User: My target is an NAD(P)-binding domain-containing protein from Kwoniella: MSSPLLRIILCGKTAAVGKEVIAGLKPEYEVVRFITSFEDARRDIPLLLSGNTKDLSKEEGTGSHDYTKIPDGVMLGQGYDKDDVADLEAVCKQQKVKKVPFFLGDRSKPAPPYGPLYGPHIMKRAKEALEKWRNDPEREKLENPVWY
The starting minibinder is: GPEEYARELEELKEELRSLGVSEEEYSGDFKDALEGVKNYRKLPEARRKRFRKRIKRIFKRARELAARARARSQ

A model of the two together, with the target as the first chain:
Amino acid sequence: MSSPLLRIILCGKTAAVGKEVIAGLKPEYEVVRFITSFEDARRDIPLLLSGNTKDLSKEEGTGSHDYTKIPDGVMLGQGYDKDDVADLEAVCKQQKVKKVPFFLGDRSKPAPPYGPLYGPHIMKRAKEALEKWRNDPEREKLENPVWY
Amino acid sequence: GPEEYARELEELKEELRSLGVSEEEYSGDFKDALEGVKNYRKLPEARRKRFRKRIKRIFKRARELAARARARSQ
């Protein structure tokens, strides 16, 4: 057996792209919930990280919805920036939930335009960043965001 | 200001609906935009600045979505 399964909260804006990302992250990375609004992310991420899943916003995504274990991290795609990550991290600290990495796409890196090549490109970067983070013995000292 | 944002949001929503775009493709963005418009005048200037940045991104994504839908119908 290879590495243990990582459980990820995915924040995105486009259902079609999110669905592609969720499928491509399998089987090593399970997206438990796909969140499409910043307001839902502020409410639901702390709930997910504390295991209080009864009060989650109405589910509209394609995630596994397997809430039997606390998620390992948050991955944010298009439509989010580092100020959003700082805000979300602050909400989590105020609620004293588990500290997790927040992965944010690095807009300074070249990427293909939106289209059939974009999803696979972002997928590769996401997997590389997740694996790098998983294997980093100093990962508990890393500051958010973790760039991909 | 916020009245102009609300008007533009409604126009974009109607265009996306008329082009057959599934509401799931933009509802999260529109939820964020409507909440920010509702609260705009209550926010301190730093928060208003962040909202202006966010809503410009929302409009950009919505217009791109509409453009792709128009291209498919031609």
How does it sit?

Expert: Every structure and binding outcome here is predicted by computation, not measured. From the binder's second helix, Asp29 and Asp32 form salt bridges with target Lys13, and Lys31 with target Asp40. From its third, Lys53 and Arg57 pair with target Asp81, while Arg54 lies against target Phe38 and pairs with Asp84.

User: Would p.Glu15Leu make a stronger or a weaker candidate?

Expert: Stronger, the predictions suggest, so it becomes the working design. Neither side chain at this first-helix position keeps steady contact with the target. Elsewhere, binder Glu24 now meets target Ala15, and Lys31 rests against target Asp40. Leucine favors helices, so the benefit may be indirect.

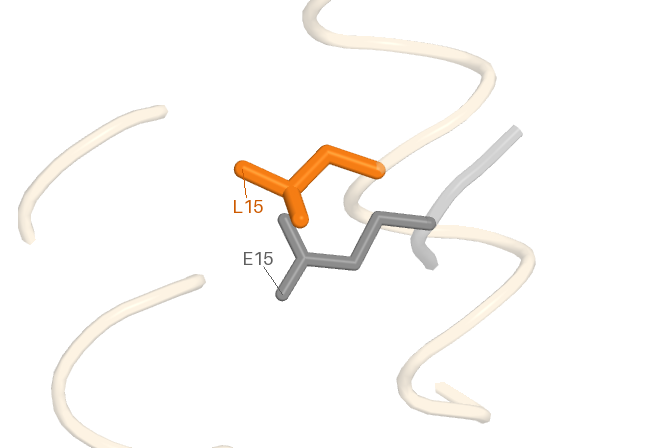
The p.Glu15Leu swap has no target residue near enough to draw; close-ups show old side chains in gray, new ones in orange and target residues in blue. In every panel, a dashed line is a polar contact in that particular model; a bond that most other predictions lack is treated as absent in the text.

User: Does p.Leu43Trp retain less affinity than the working design?

Expert: No, it is predicted to hold more, and the swap carries forward. Leucine in this loop has no lasting target contact, whereas tryptophan grazes target Glu39. Binder Arg47 also gains a salt bridge with Glu39, which may matter more than the ring's light touch.

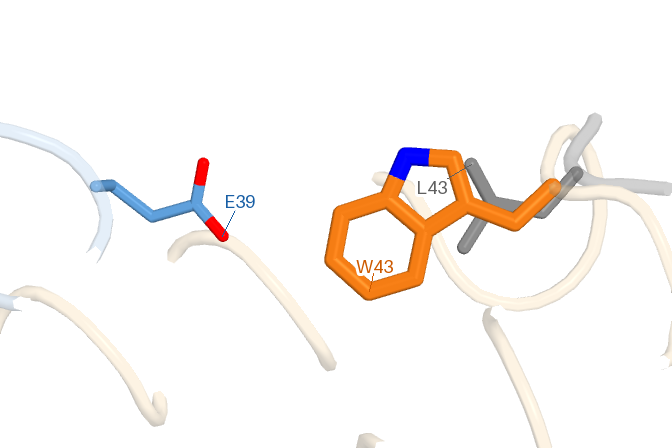
The p.Leu43Trp swap is shown with target Glu39.

User: Tell me if p.Arg50Asn compromises binding.

Expert: Yes, predicted binding is severely compromised. In the working design, this third-helix arginine pairs with target Asp87; with short, neutral asparagine, the binder has no reliable placement. Losing that attraction may be costly in this particular sequence.

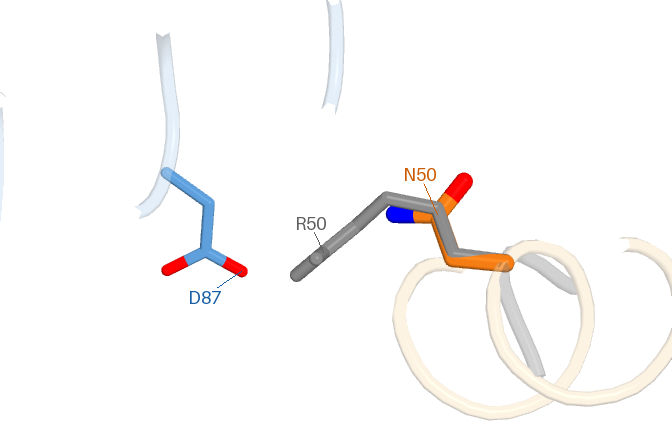
The p.Arg50Asn variant is overlaid on the earlier pose, with target Asp87.

User: Does p.Arg54Tyr show enhanced affinity?

Expert: No, computed affinity is greatly diminished. Arginine offers a long stem to target Phe38 and a positive tip to Asp84. Tyrosine could suit an aromatic neighbor but cannot form that salt bridge, and the variant's position is uncertain.

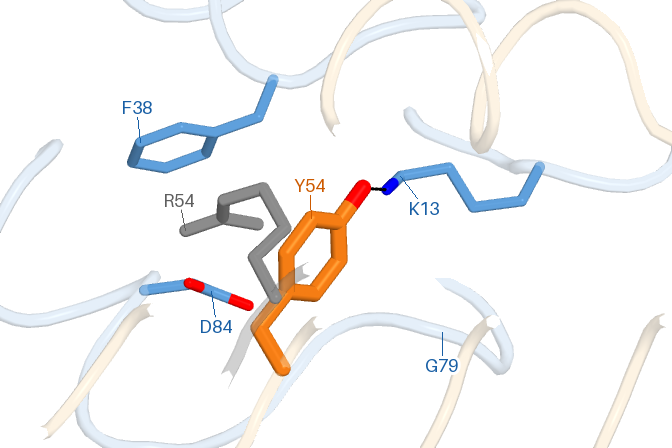
The p.Arg54Tyr swap is shown with target Lys13, Phe38, Gly79 and Asp84.

User: Should I expect p.Lys31Arg to leave binding intact, or change it?

Expert: Expect a large change for the worse. Arginine keeps the salt bridge with target Asp40 but loses lysine's close fit against it, and binder Asp32 loses a hydrogen bond to target Ser37. Shape apparently matters here as well as charge.

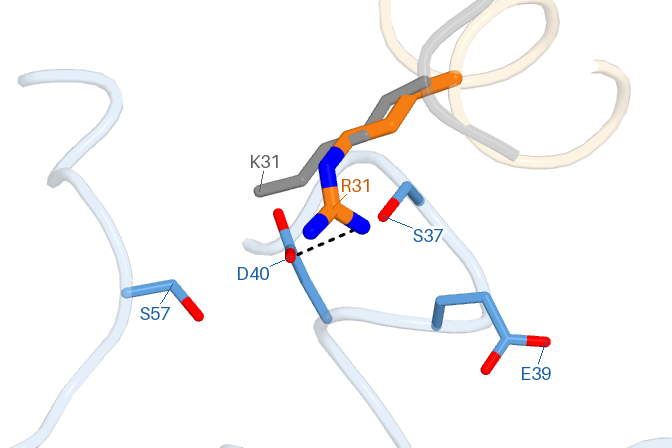
The p.Lys31Arg swap is shown with target Ser37, Glu39, Asp40 and Ser57.

User: Characterise the binding outcome of p.Asp32Gln.

Expert: Predicted binding is badly impaired. Aspartate pairs with target Lys13, nestles against Ser37 and Phe38, and hydrogen-bonds to Ser37 and the backbone of Phe38 and Glu39. Longer, uncharged glutamine probably cannot reproduce that network, and no dependable pose emerges.

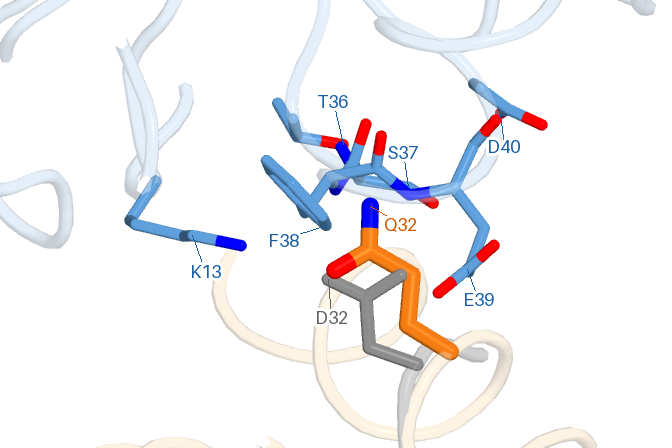
The p.Asp32Gln variant is overlaid on the earlier pose, with target Lys13 and Thr36 through Asp40.

User: Is p.Glu25Gln a stronger or a weaker candidate?

Expert: Neither; it is modelled as about equivalent, and the working design stays. This second-helix glutamate touches target Ala15 and hydrogen-bonds to its backbone, while glutamine only brushes target Lys13. Binder Trp43 settles against target Glu39, perhaps offsetting the loss.

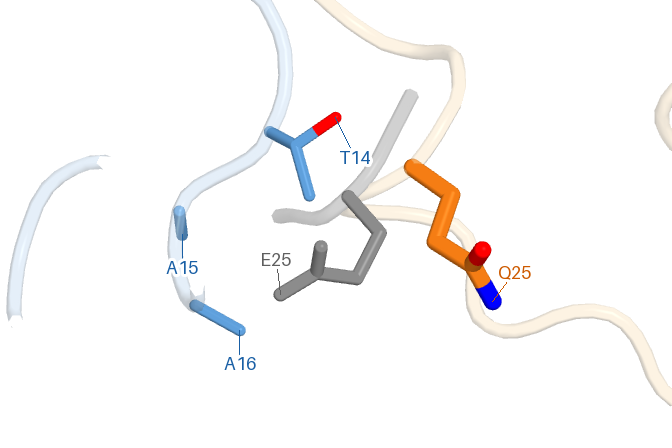
The p.Glu25Gln swap is shown with target Thr14, Ala15 and Ala16.

User: Does p.Gly28Pro retain less affinity?

Expert: Yes, it is predicted to retain less. Glycine skims target Thr36 and Ser37. Proline presses against Thr36, but binder Asp29 and Lys31 lose their snug contacts with target Lys13 and Asp40. Its rigid ring may distort the second helix.

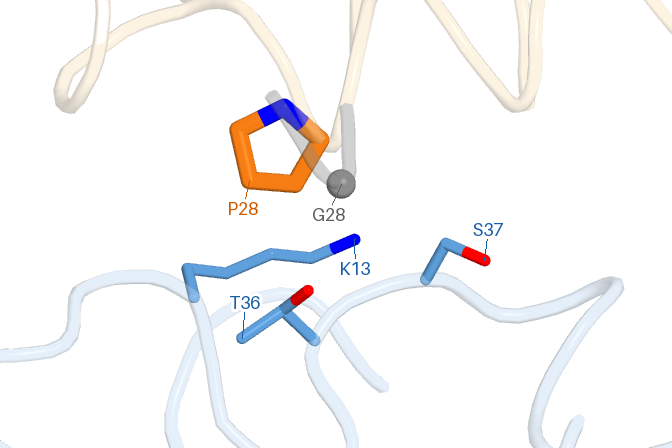
The p.Gly28Pro swap is shown with target Lys13, Thr36 and Ser37.

User: Does p.Glu35Val + p.Arg50Asn compromise binding?

Expert: It doesn't; it strengthens predicted binding, and both swaps join the working design. Valine, like the second-helix glutamate it replaces, lies against target Glu39, but without a like charge. Asn50 trades the salt bridge with target Asp87 for a faint touch, and binder Arg47 gains contact with target Arg42. Since p.Arg50Asn alone does poorly, valine appears to make the difference, perhaps by easing repulsion. Whether asparagine adds anything is unknown.

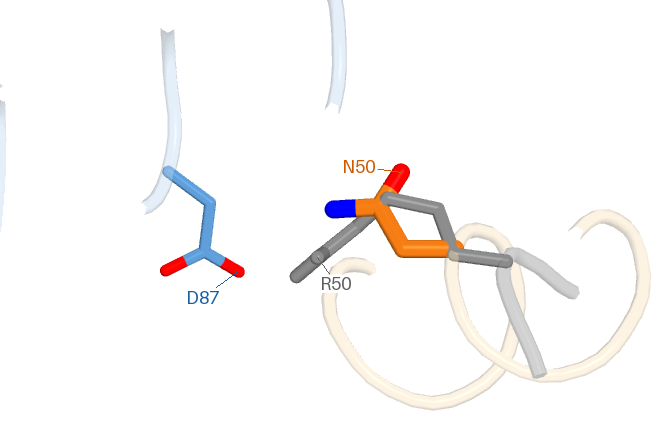
The p.Arg50Asn swap is shown with target Asp87.

User: Does p.Lys53Asp + p.Arg54Gln enhance affinity over that design?

Expert: No, modelled affinity is diminished. Lys53, by now paired with target Asp83, becomes a negative charge beside it. Gln54 keeps contact with target Phe38, but its link to Asp84 is a hydrogen bond instead of a salt bridge. Both swaps plausibly suit this acidic patch less well, though their effects cannot be separated.

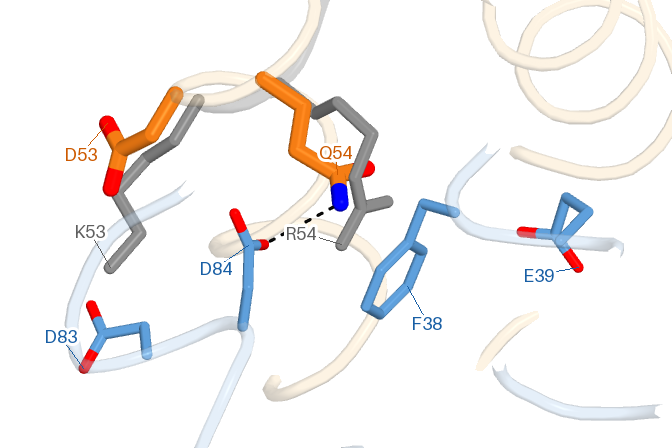
The p.Lys53Asp + p.Arg54Gln swaps are shown with target Phe38, Glu39, Asp83 and Asp84.

User: Should I expect p.Asp32Leu + p.Asn50His to leave binding intact?

Expert: Expect it to change sharply for the worse. The variant has no trustworthy placement. Leucine cannot supply aspartate's salt bridge with target Lys13 or its hydrogen bonds, while histidine replaces only a slight contact with target Asp87. The earlier glutamine result points toward position 32, but histidine's share is unresolved.

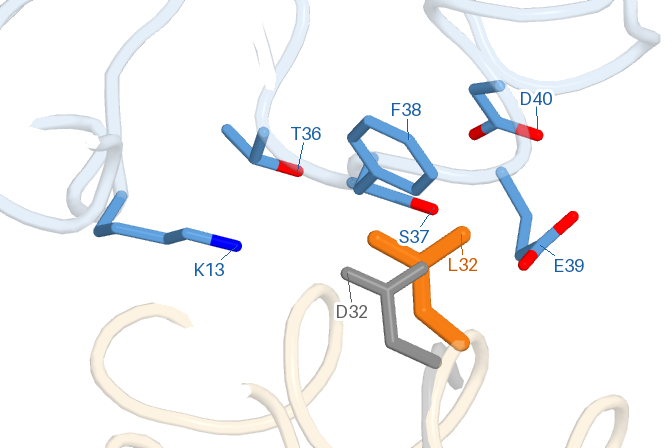
The p.Asp32Leu swap is overlaid on the earlier pose, with target Lys13 and Thr36 through Asp40.

User: How would you characterise p.Glu24Val?

Expert: Heavily impaired binding is predicted. This second-helix glutamate only grazes target Lys13 and Ala15, yet valine leaves the pose uncertain. Such light contacts don't explain the loss; attraction to Lys13 or helix stability might be involved.

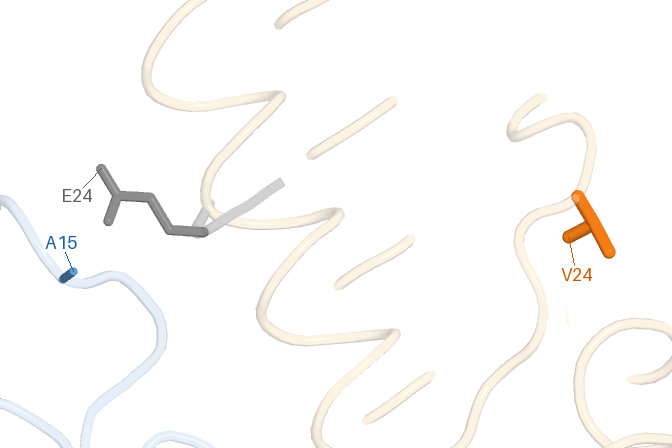
The p.Glu24Val variant is overlaid on the earlier pose, with target Ala15.

User: On the current working design, is p.Arg54Tyr a stronger or a weaker candidate?

Expert: Far weaker, the predictions again suggest. Arginine still touches target Phe38 and pairs with Asp84, and tyrosine again yields no convincing pose. This site seems to favor a flexible, positive side chain in both backgrounds.

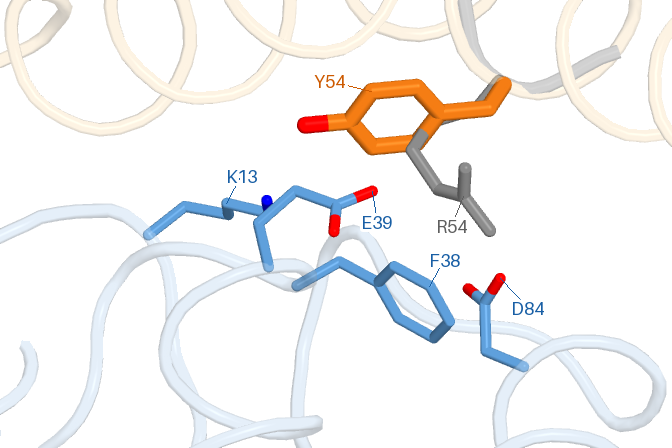
The p.Arg54Tyr variant is overlaid on the earlier pose, with target Lys13, Phe38, Glu39 and Asp84.

User: Does p.Lys31Leu retain less affinity?

Expert: Yes, much less by prediction. The salt bridge with target Asp40 disappears, the binder shifts, and leucine ends up against target Lys13. Binder Asp32 loses its hydrogen bond to target Ser37, as it does with Arg31, so lysine may help hold its neighbor in place.

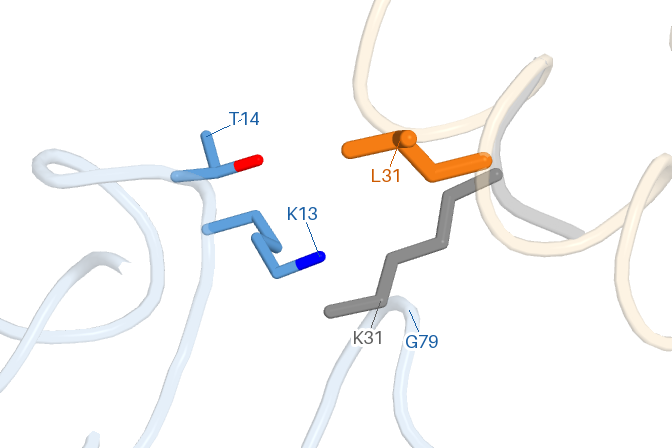
For p.Lys31Leu, the old binder is overlaid on the new pose, with target Lys13, Thr14 and Gly79.

User: Tell me if p.Glu24Pro + p.Glu25Leu compromises binding.

Expert: Yes, computed binding suffers greatly. Both glutamates lightly touch target Lys13, with Glu24 also near Ala15 and Glu25 near Thr14; the variant cannot be placed reliably. Lost negative charge or proline's constrained backbone could contribute, but neither swap is isolated.

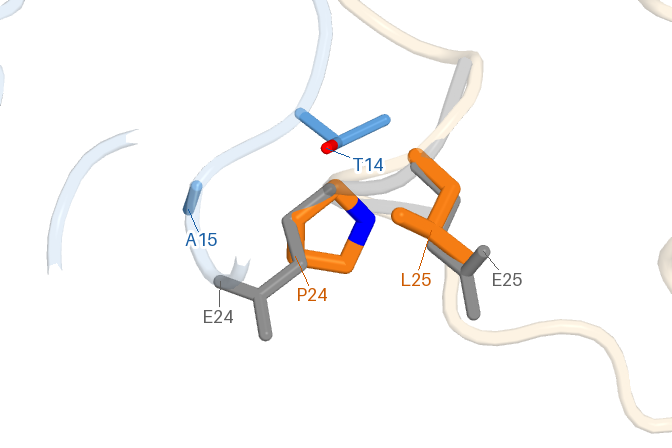
The p.Glu24Pro + p.Glu25Leu variant is overlaid on the earlier pose, with target Thr14 and Ala15.

User: Does p.Arg47Tyr show enhanced affinity?

Expert: No, predicted affinity is much diminished. This third-helix arginine pairs with target Glu39 and leans against target Arg42 despite their like charges. Tyrosine holds no steady contact and the binder moves, suggesting that the salt bridge helps set the pose.

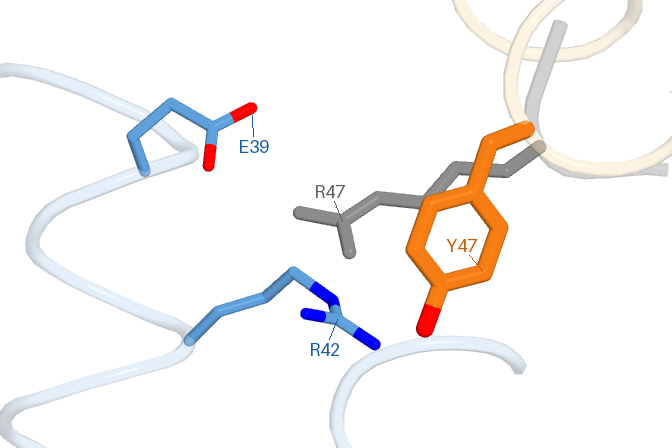
The p.Arg47Tyr swap is shown with target Glu39 and Arg42.

User: Which design is best overall, and what does this target want?

Expert: The best carries p.Glu15Leu + p.Glu35Val + p.Leu43Trp + p.Arg50Asn. It is predicted to bind far better than the start, with a confidently modelled interface.

Its sequence is: GPEEYARELEELKELLRSLGVSEEEYSGDFKDALVGVKNYRKWPEARRKNFRKRIKRIFKRARELAARARARSQ

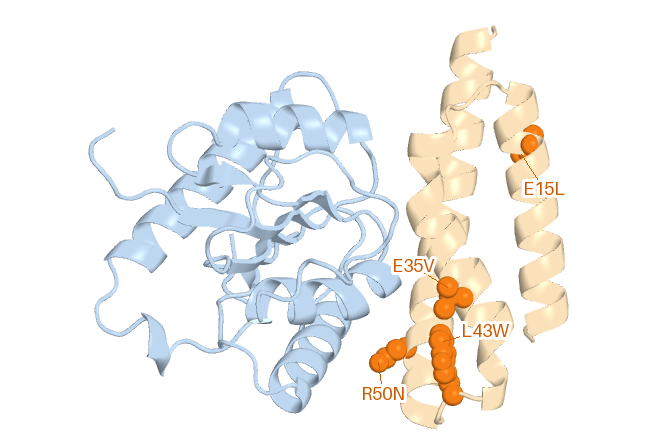
The whole final complex shows the target in pale blue, the binder in pale orange and the changed side chains as orange spheres.

The predictions favor a short, acidic Asp32 that meets target Lys13 and hydrogen-bonds along Ser37 to Glu39, with binder Asp29 also engaging Lys13. They favor lysine specifically at position 31, facing target Asp40, and neutral valine at 35, beside target Glu39. The third helix supplies positive charges: Arg47 for target Glu39, Lys53 for Asp83, Arg54 for Asp84 and contact with Phe38, and Arg57 for Asp81 and Asp84, though Arg57 is never varied. Leu15 and Trp43 appear to help with little or no direct contact.

They also favor keeping Glu24, and avoiding proline at 28, tyrosine at 47 or 54, neutral replacements for Asp32, and giving up the Arg50 salt bridge while position 35 is still glutamate.